Student: The target is a metal ABC transporter solute-binding protein of the Zn/Mn family, from Halarcobacter anaerophilus, possibly just one domain: MKSINMIKGLPTLKLDNGKSNPYIWLDPILARGIAKNVYINMIKIIPSKQKIFEKNYKEFLKELDKVYLDIKKRIDKSDLYGFFSFNNQLDYFAKRFRINIYHKEEKY

The starting design is a 65-residue minibinder: MKKFKKYFTVKDILEMAESEIGIDDLPPQPDKIVVDEDDENVLPVLAKFIKKNLIIVLDAILKNN

Backbone model:
Amino acid sequence: MKSINMIKGLPTLKLDNGKSNPYIWLDPILARGIAKNVYINMIKIIPSKQKIFEKNYKEFLKELDKVYLDIKKRIDKSDLYGFFSFNNQLDYFAKRFRINIYHKEEKY
Amino acid sequence: MKKFKKYFTVKDILEMAESEIGIDDLPPQPDKIVVDEDDENVLPVLAKFIKKNLIIVLDAILKNN
């Protein structure tokens, strides 16, 4: 069993407690970095299957680029200004797609 | 009692990708995954899961607009 650091070298958003926001994969551009981190480690772990990993990595990047463009198109066609959230889980998504996100404080 | 996983296995990610989840159930990403020599499909499994989460978020945001 081997452990892979999926977020190595990626810019993270910080929570109020100073810890990294754990939803970086909701930014499909940053998710390309996750794919790379996994890919470069898997070819070290199972070098005999390098061709399989290379094919899968290229397909992963293609899928991420396609979903990024599809999301951007659907957001651009909407009249979405922003939305309210009680937590920070959507911050990467909102920042990537330039959606205003308003964090509600708990009143009670 | 809540317990936070420090890592996911490829099996964990596949189970989440195939489960019924919504915007209120999005799992936090750990920094690490744990793999072995049998996990040649890790990249397609991750892709499936990430795409699923992105569509869940998009649908929820557009529905609330």

Where do they meet?

Tutor: The binder's second strand pairs with the target's N-terminal strand at K2 and I4, and the loop before it runs past target P22, Y23 and W25. The binder's second helix covers a largely hydrophobic surface, from target V38 and F60 to I71, L90 and F93. All structures and binding outcomes here are computer predictions, not measurements.

Student: What does L26→F do in the binder's loop?

Tutor: Predicted affinity holds level. The ring touches target Y23, L26 and Q89, but the backbone hydrogen bond to Y23 goes, as do binder Q29's bonds to target P22 and W25. Gains and losses may cancel. The starting design remains the incumbent, the best so far, on which each mutant is built.

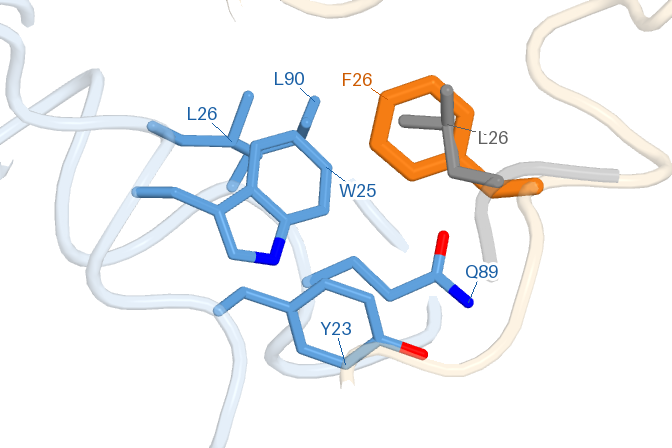
L26→F near target Y23, L26 and Q89, with the old side chain gray, the new one orange and target residues blue. These views use one predicted model apiece and draw its polar contacts as dashes; the description keeps to bonds found in a majority of the models.

Student: And I33→L, in the pairing strand?

Tutor: This mutant is expected to be a stronger binder, and becomes the incumbent. Leucine keeps the backbone bond to target I4 and the contact with M6, while no longer leaning against I4. Nearby, binder P27 gains a backbone bond to target W25, and D31 loses one to M6. Moving the side chain's branch outward may let strand and loop settle differently.

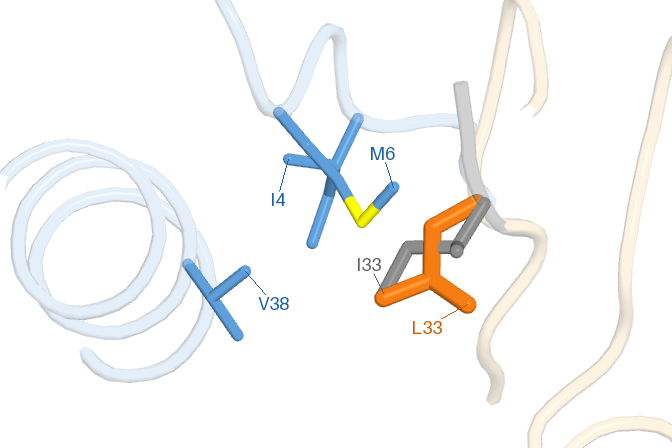
I33→L with target I4, M6 and V38.

Student: What about Q29→A with V57→S?

Tutor: Predicted affinity rises, and both edits are carried forward. Alanine gives up glutamine's other hydrogen bonds along target P22 to I24, but retains the backbone pairing with P22 and the contact with W25. Serine touches only target F93, where valine also reached L26 and L90. The lost contacts don't explain a gain, and neither edit can be credited separately.

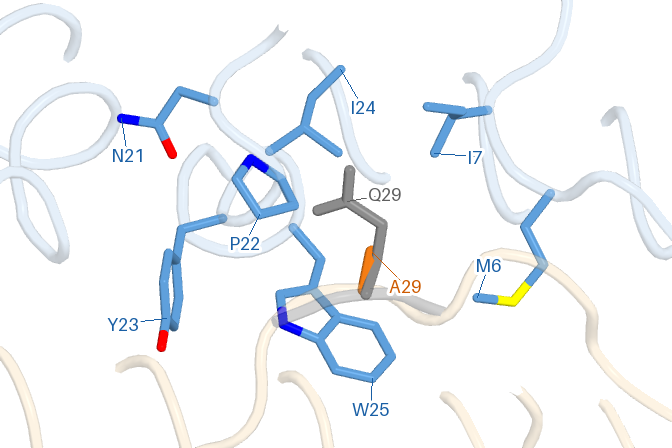
Q29→A beside target P22, Y23, I24 and W25.

Student: How does L58→I fare in the helix?

Tutor: It makes no real difference to predicted affinity, so leucine stays. Both isomers lie against target I71, R74, I75 and F93, suggesting that this patch accepts either hydrophobic shape.

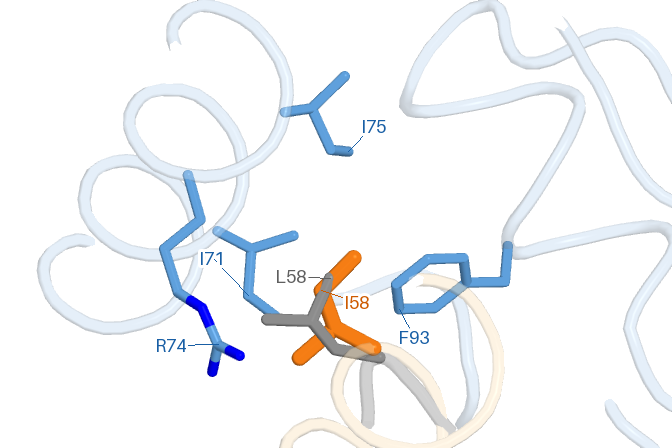
L58→I among target I71, R74, I75 and F93.

Student: Suppose we combine A47→K and N53→Q.

Tutor: The pair is expected to give a weaker binder and is dropped. Lysine keeps alanine's contact with target F60 and adds a salt bridge to E63. Glutamine rests against target W25 and L26, which asparagine only grazed. Elsewhere, binder E40 loses its packing with target K49, and L46 with M6. A new salt bridge does not guarantee a better prediction.

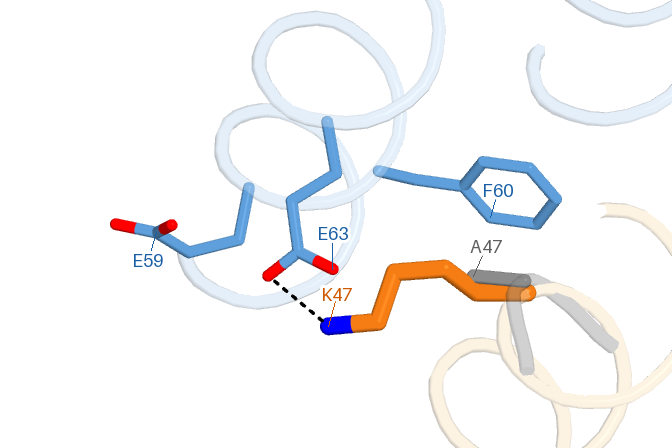
A47→K near target F60 and E63.

Student: And D39→E with E40→M, in the loop before that helix?

Tutor: Predicted affinity falls. Position 39 stays at the fringe with either acid. Methionine touches target K49 and F53 and makes a backbone bond to N56, but cannot keep the salt bridge to K49. Binder L43 also slips off target Y39 and F53, which may contribute. Neither edit is kept.

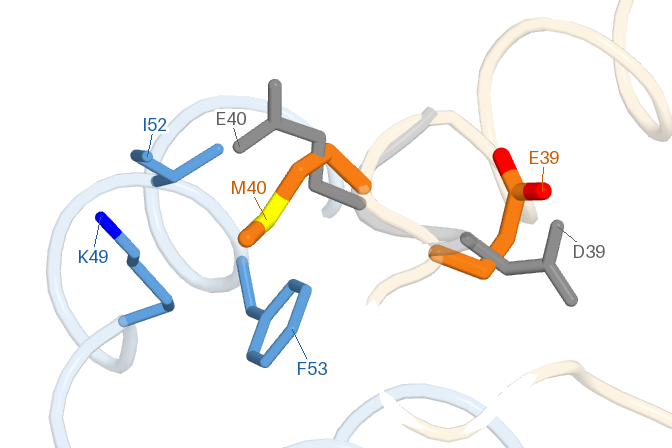
E40→M, made with D39→E, near target K49, I52 and F53.

Student: What happens with K32→Y plus L58→I?

Tutor: The mutant is predicted to bind about as well as the incumbent, which stays. Tyrosine meets target S3 just as lysine did, and isoleucine again matches leucine's contacts. The aromatic ring finds no new partner.

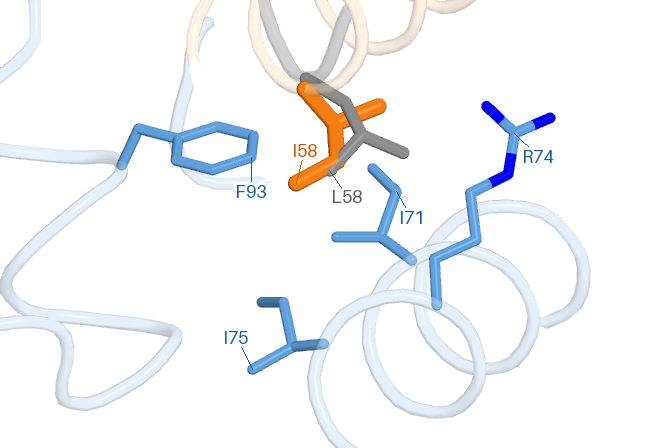
L58→I, from the mutant also carrying K32→Y, with target I71, R74, I75 and F93.

Student: How about L43→M and S57→E?

Tutor: A much weaker binder is expected, so both are discarded. Methionine keeps target V38, Y39, N56, Y57 and F60 but loses F53. Glutamate trades serine's contact with target F93 for L90. A charge beside that hydrophobic surface could be costly, as could a more flexible chain at 43, but this pair cannot separate them.

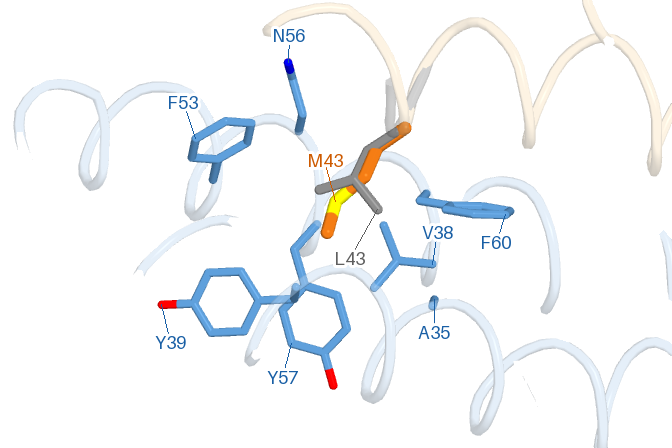
L43→M amid target V38, Y39, F53, N56, Y57 and F60.

Student: What does N53→Q do by itself?

Tutor: Predicted affinity drops sharply, and asparagine stays. Here both amides merely brush target W25 and L26. However, binder F8 loses its contact with W25, P27 its bond to W25, and P28 its contact with Y23. The longer chain may disturb that neighborhood, although its own contacts hardly explain so large a loss. This edit could also account for the earlier decline alongside A47→K.

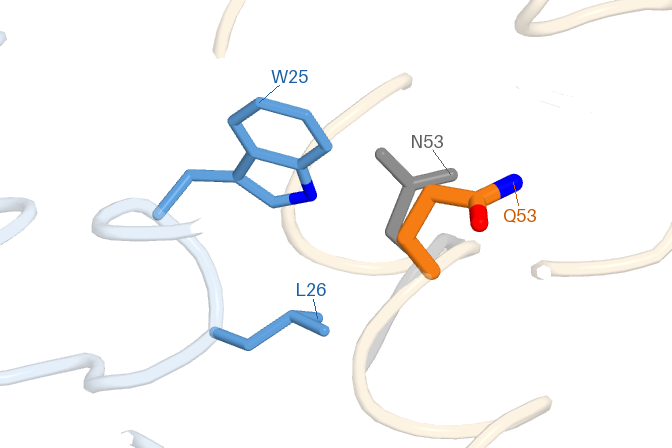
N53→Q beside target W25 and L26.

Student: And D31→L together with D36→E?

Tutor: This one is expected to be a far weaker binder and is set aside. Aspartate 31 scarcely met the target, whereas leucine reaches I7 and P22 and pairs its backbone with M6. Either acid at 36 touches target M1. Once more, binder F8 and P27 let go of W25, so the new contacts may come at the expense of the loop's position.

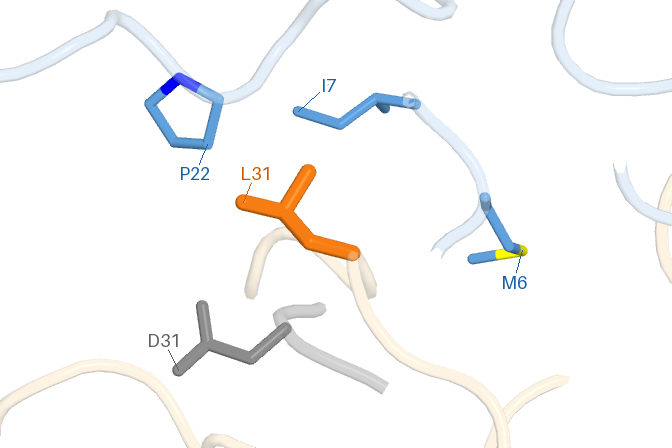
D31→L near target M6, I7 and P22.

Student: What about larger hydrophobic residues, E40→F and A47→M?

Tutor: Predicted affinity goes down, leaving the incumbent in place. Phenylalanine lies against target I46 and K49 and bonds to N56 through its backbone, but the salt bridge is gone. Methionine extends beyond target F60 to E63 and L64. As with E40→M, binder L43 loses target Y39 and F53, hinting that the start of the helix shifts.

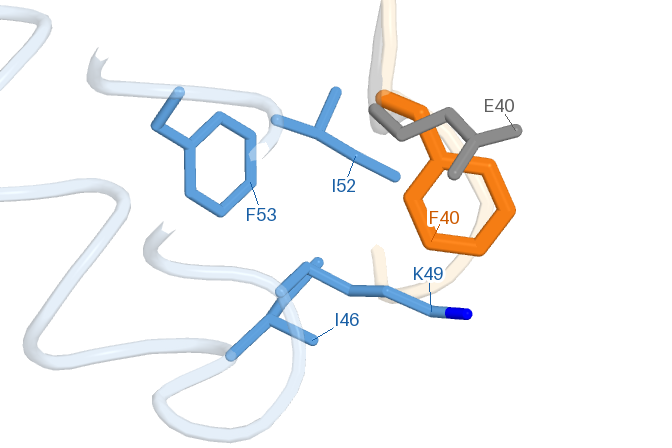
E40→F near target I46, K49, I52 and F53.

Student: How do P30→I and V34→Q turn out?

Tutor: They bring a steep fall in predicted affinity and are not kept. Isoleucine touches target M6 and W25 as proline did, and glutamine keeps M1 while adding a hydrogen bond to S3. Yet binder F8 and P27 lose W25, and P28 loses P22. Proline's rigidity or valine's preference for strands may have been supporting this region.

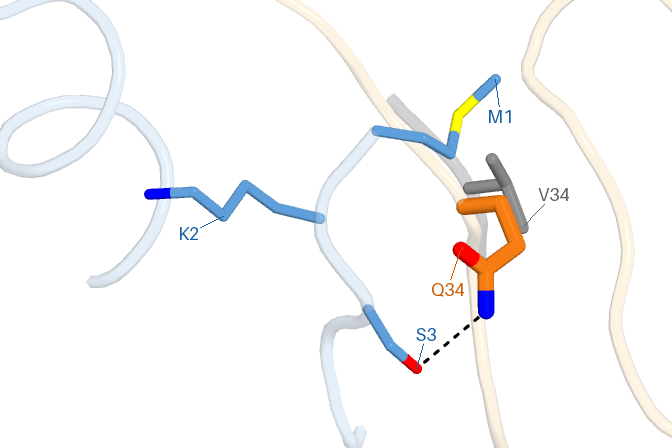
V34→Q alongside target M1, K2 and S3.

Student: And F4→Y, near the binder's N-terminus?

Tutor: Predicted affinity is essentially unchanged, so phenylalanine remains. It only skims target Y23, and tyrosine has no lasting contact, leaving the added hydroxyl with little to offer.

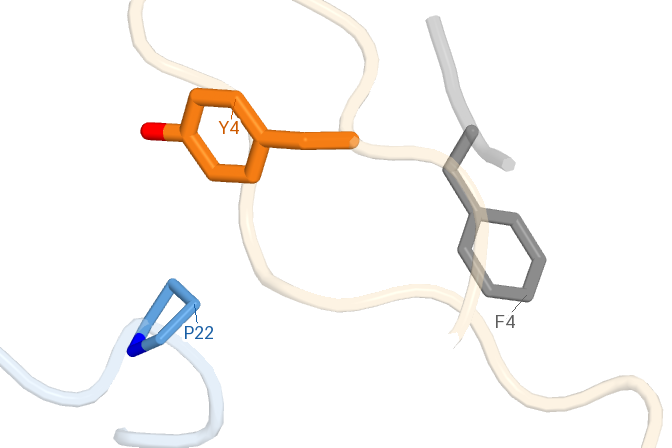
F4→Y near target P22, with the old binder laid onto the new pose.

Student: What follows from F8→K with L43→I?

Tutor: The mutant is expected to be a weaker binder and is passed over. Lysine abandons phenylalanine's contact with target W25. Isoleucine retains target Y39, N56, Y57 and F60 but misses V38 and F53. Each edit thins the hydrophobic packing, so either could be responsible.

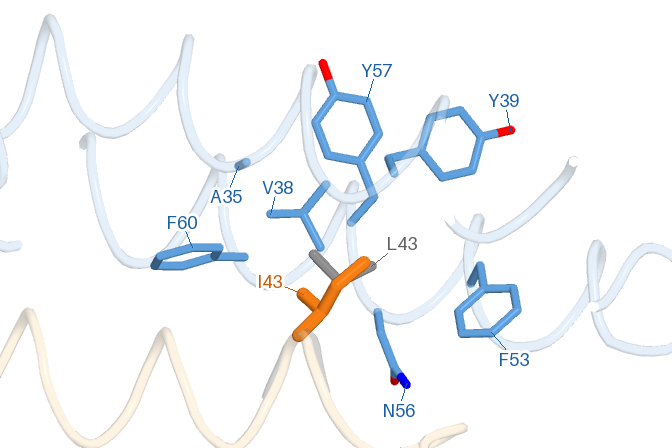
L43→I with target V38, Y39, F53, N56, Y57 and F60.

Student: And P28→K with L54→V?

Tutor: Predicted affinity declines, and neither is retained. Lysine preserves proline's contacts with target P22 and Y23. Valine keeps target L26 and F93 but exchanges the target's P28 for I71, while binder L46 loses W25. A looser loop or a shorter, less helix-friendly side chain might explain it.

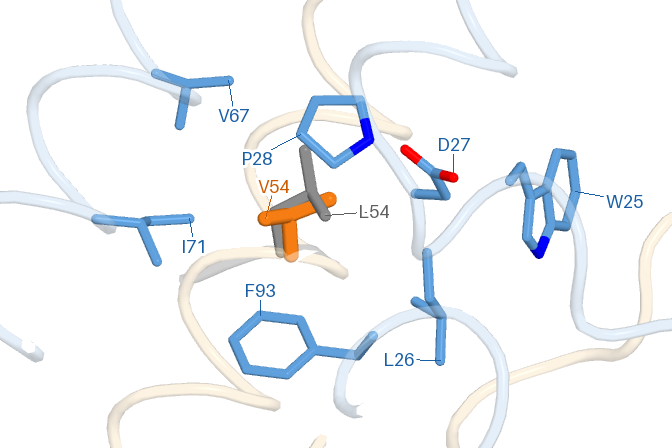
L54→V among target L26, P28, I71 and F93.

Student: Back at binder position 26, what does L26→M do?

Tutor: Expected binding is about the same, so leucine stays. In the incumbent it is barely in reach of target Y23 and Q89. Methionine makes a backbone bond to Y23 and touches the target's L26, while binder F8 loses W25. Taken with the phenylalanine result, this suggests the position tolerates several hydrophobic shapes.

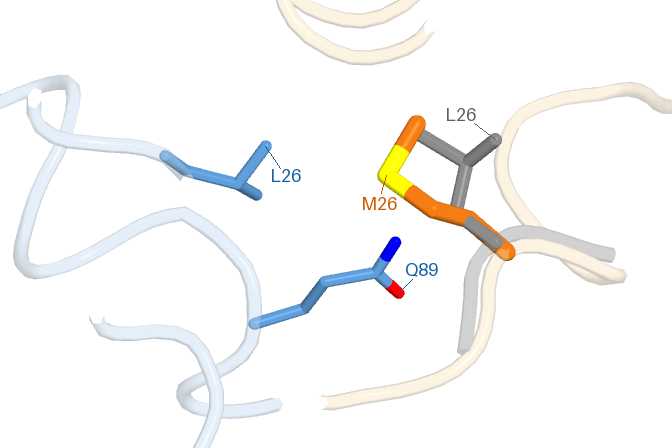
L26→M near target L26 and Q89.

Student: What about P44→S, early in the helix?

Tutor: Predicted affinity hardly moves, and the incumbent stands. Proline rests against target N56, whereas serine makes no consistent contact. That small touch appears dispensable.

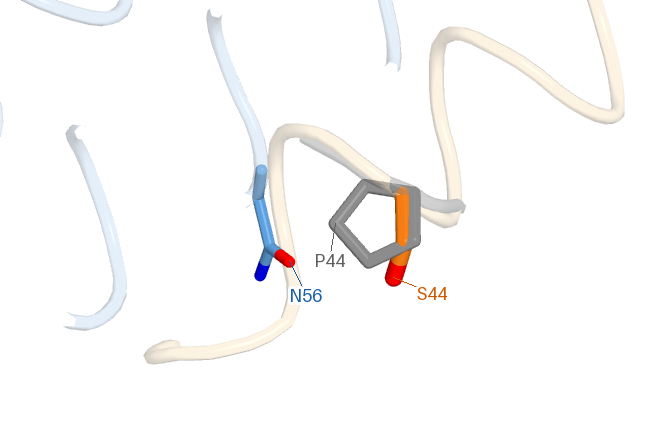
P44→S beside target N56.

Student: And E40→Q alone?

Tutor: No appreciable change in affinity is predicted, so glutamate is retained. Glutamine still lies along target K49 but forms no salt bridge. Losing that bridge is therefore unlikely to be the whole reason for the declines in the methionine and phenylalanine mutants.

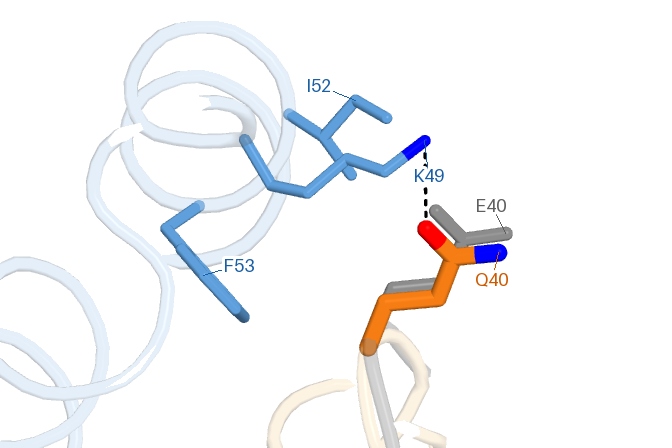
E40→Q near target K49, I52 and F53.

Student: What does A29→M do with E40→R?

Tutor: Predicted affinity falls a long way, and both are dropped. Methionine keeps the backbone bond to target P22 and the contact with W25, and also reaches M6 and I34. But binder P30 loses M6 and W25, and P27 loses its bond to W25, which suggests crowding. Arginine meanwhile places a positive charge close to target K49. Either could hurt.

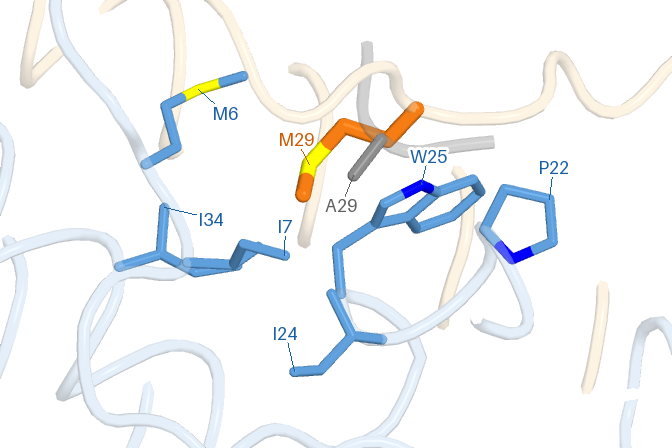
A29→M near target M6, P22, W25 and I34.

Student: Which design comes out best overall?

Tutor: The one carrying I33→L, Q29→A and V57→S, expected to be a much stronger binder than the start, with a confidently predicted interface: MKKFKKYFTVKDILEMAESEIGIDDLPPAPDKLVVDEDDENVLPVLAKFIKKNLIISLDAILKNN

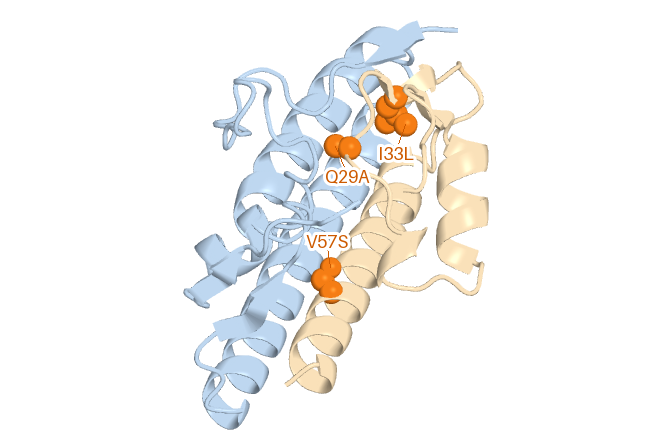
The final complex, with the target pale blue, the binder pale orange and side chains that differ from the start as orange spheres.

Student: So what does this target want from a binder?

Tutor: The predictions favor a strand whose backbone at 33 and 35 pairs with target I4 and K2, with leucine preferred over isoleucine at 33. Before it, they favor a compact, proline-rich loop, with P27 bonding to target W25, A29 bonding to P22, and F8 helping to cover W25.

Along the helix, the modelled interface rests on hydrophobic side chains: L43 against target V38, Y39 and F53, L46 and I50 by W25, and L54, L58 and I61 around F93. Leucine or isoleucine serves at 58, and small, uncharged serine fits at 57. Binder K51 and D59 form salt bridges with target E63 and R74, though no edit tests them. Position 40 takes glutamate or glutamine, and 4, 26, 32 and 44 tolerate the substitutions tried.

The clearest thing to avoid is lengthening N53 to glutamine. With less certainty, because these edits came in pairs, the predictions disfavor bulk at 29, 31 or 47, a charge at 57, hydrophobic or positive residues at 40, and replacing L43, L54 or the prolines at 28 and 30. Added contacts often fail to raise predicted affinity, especially when the loop loses its hold on target W25.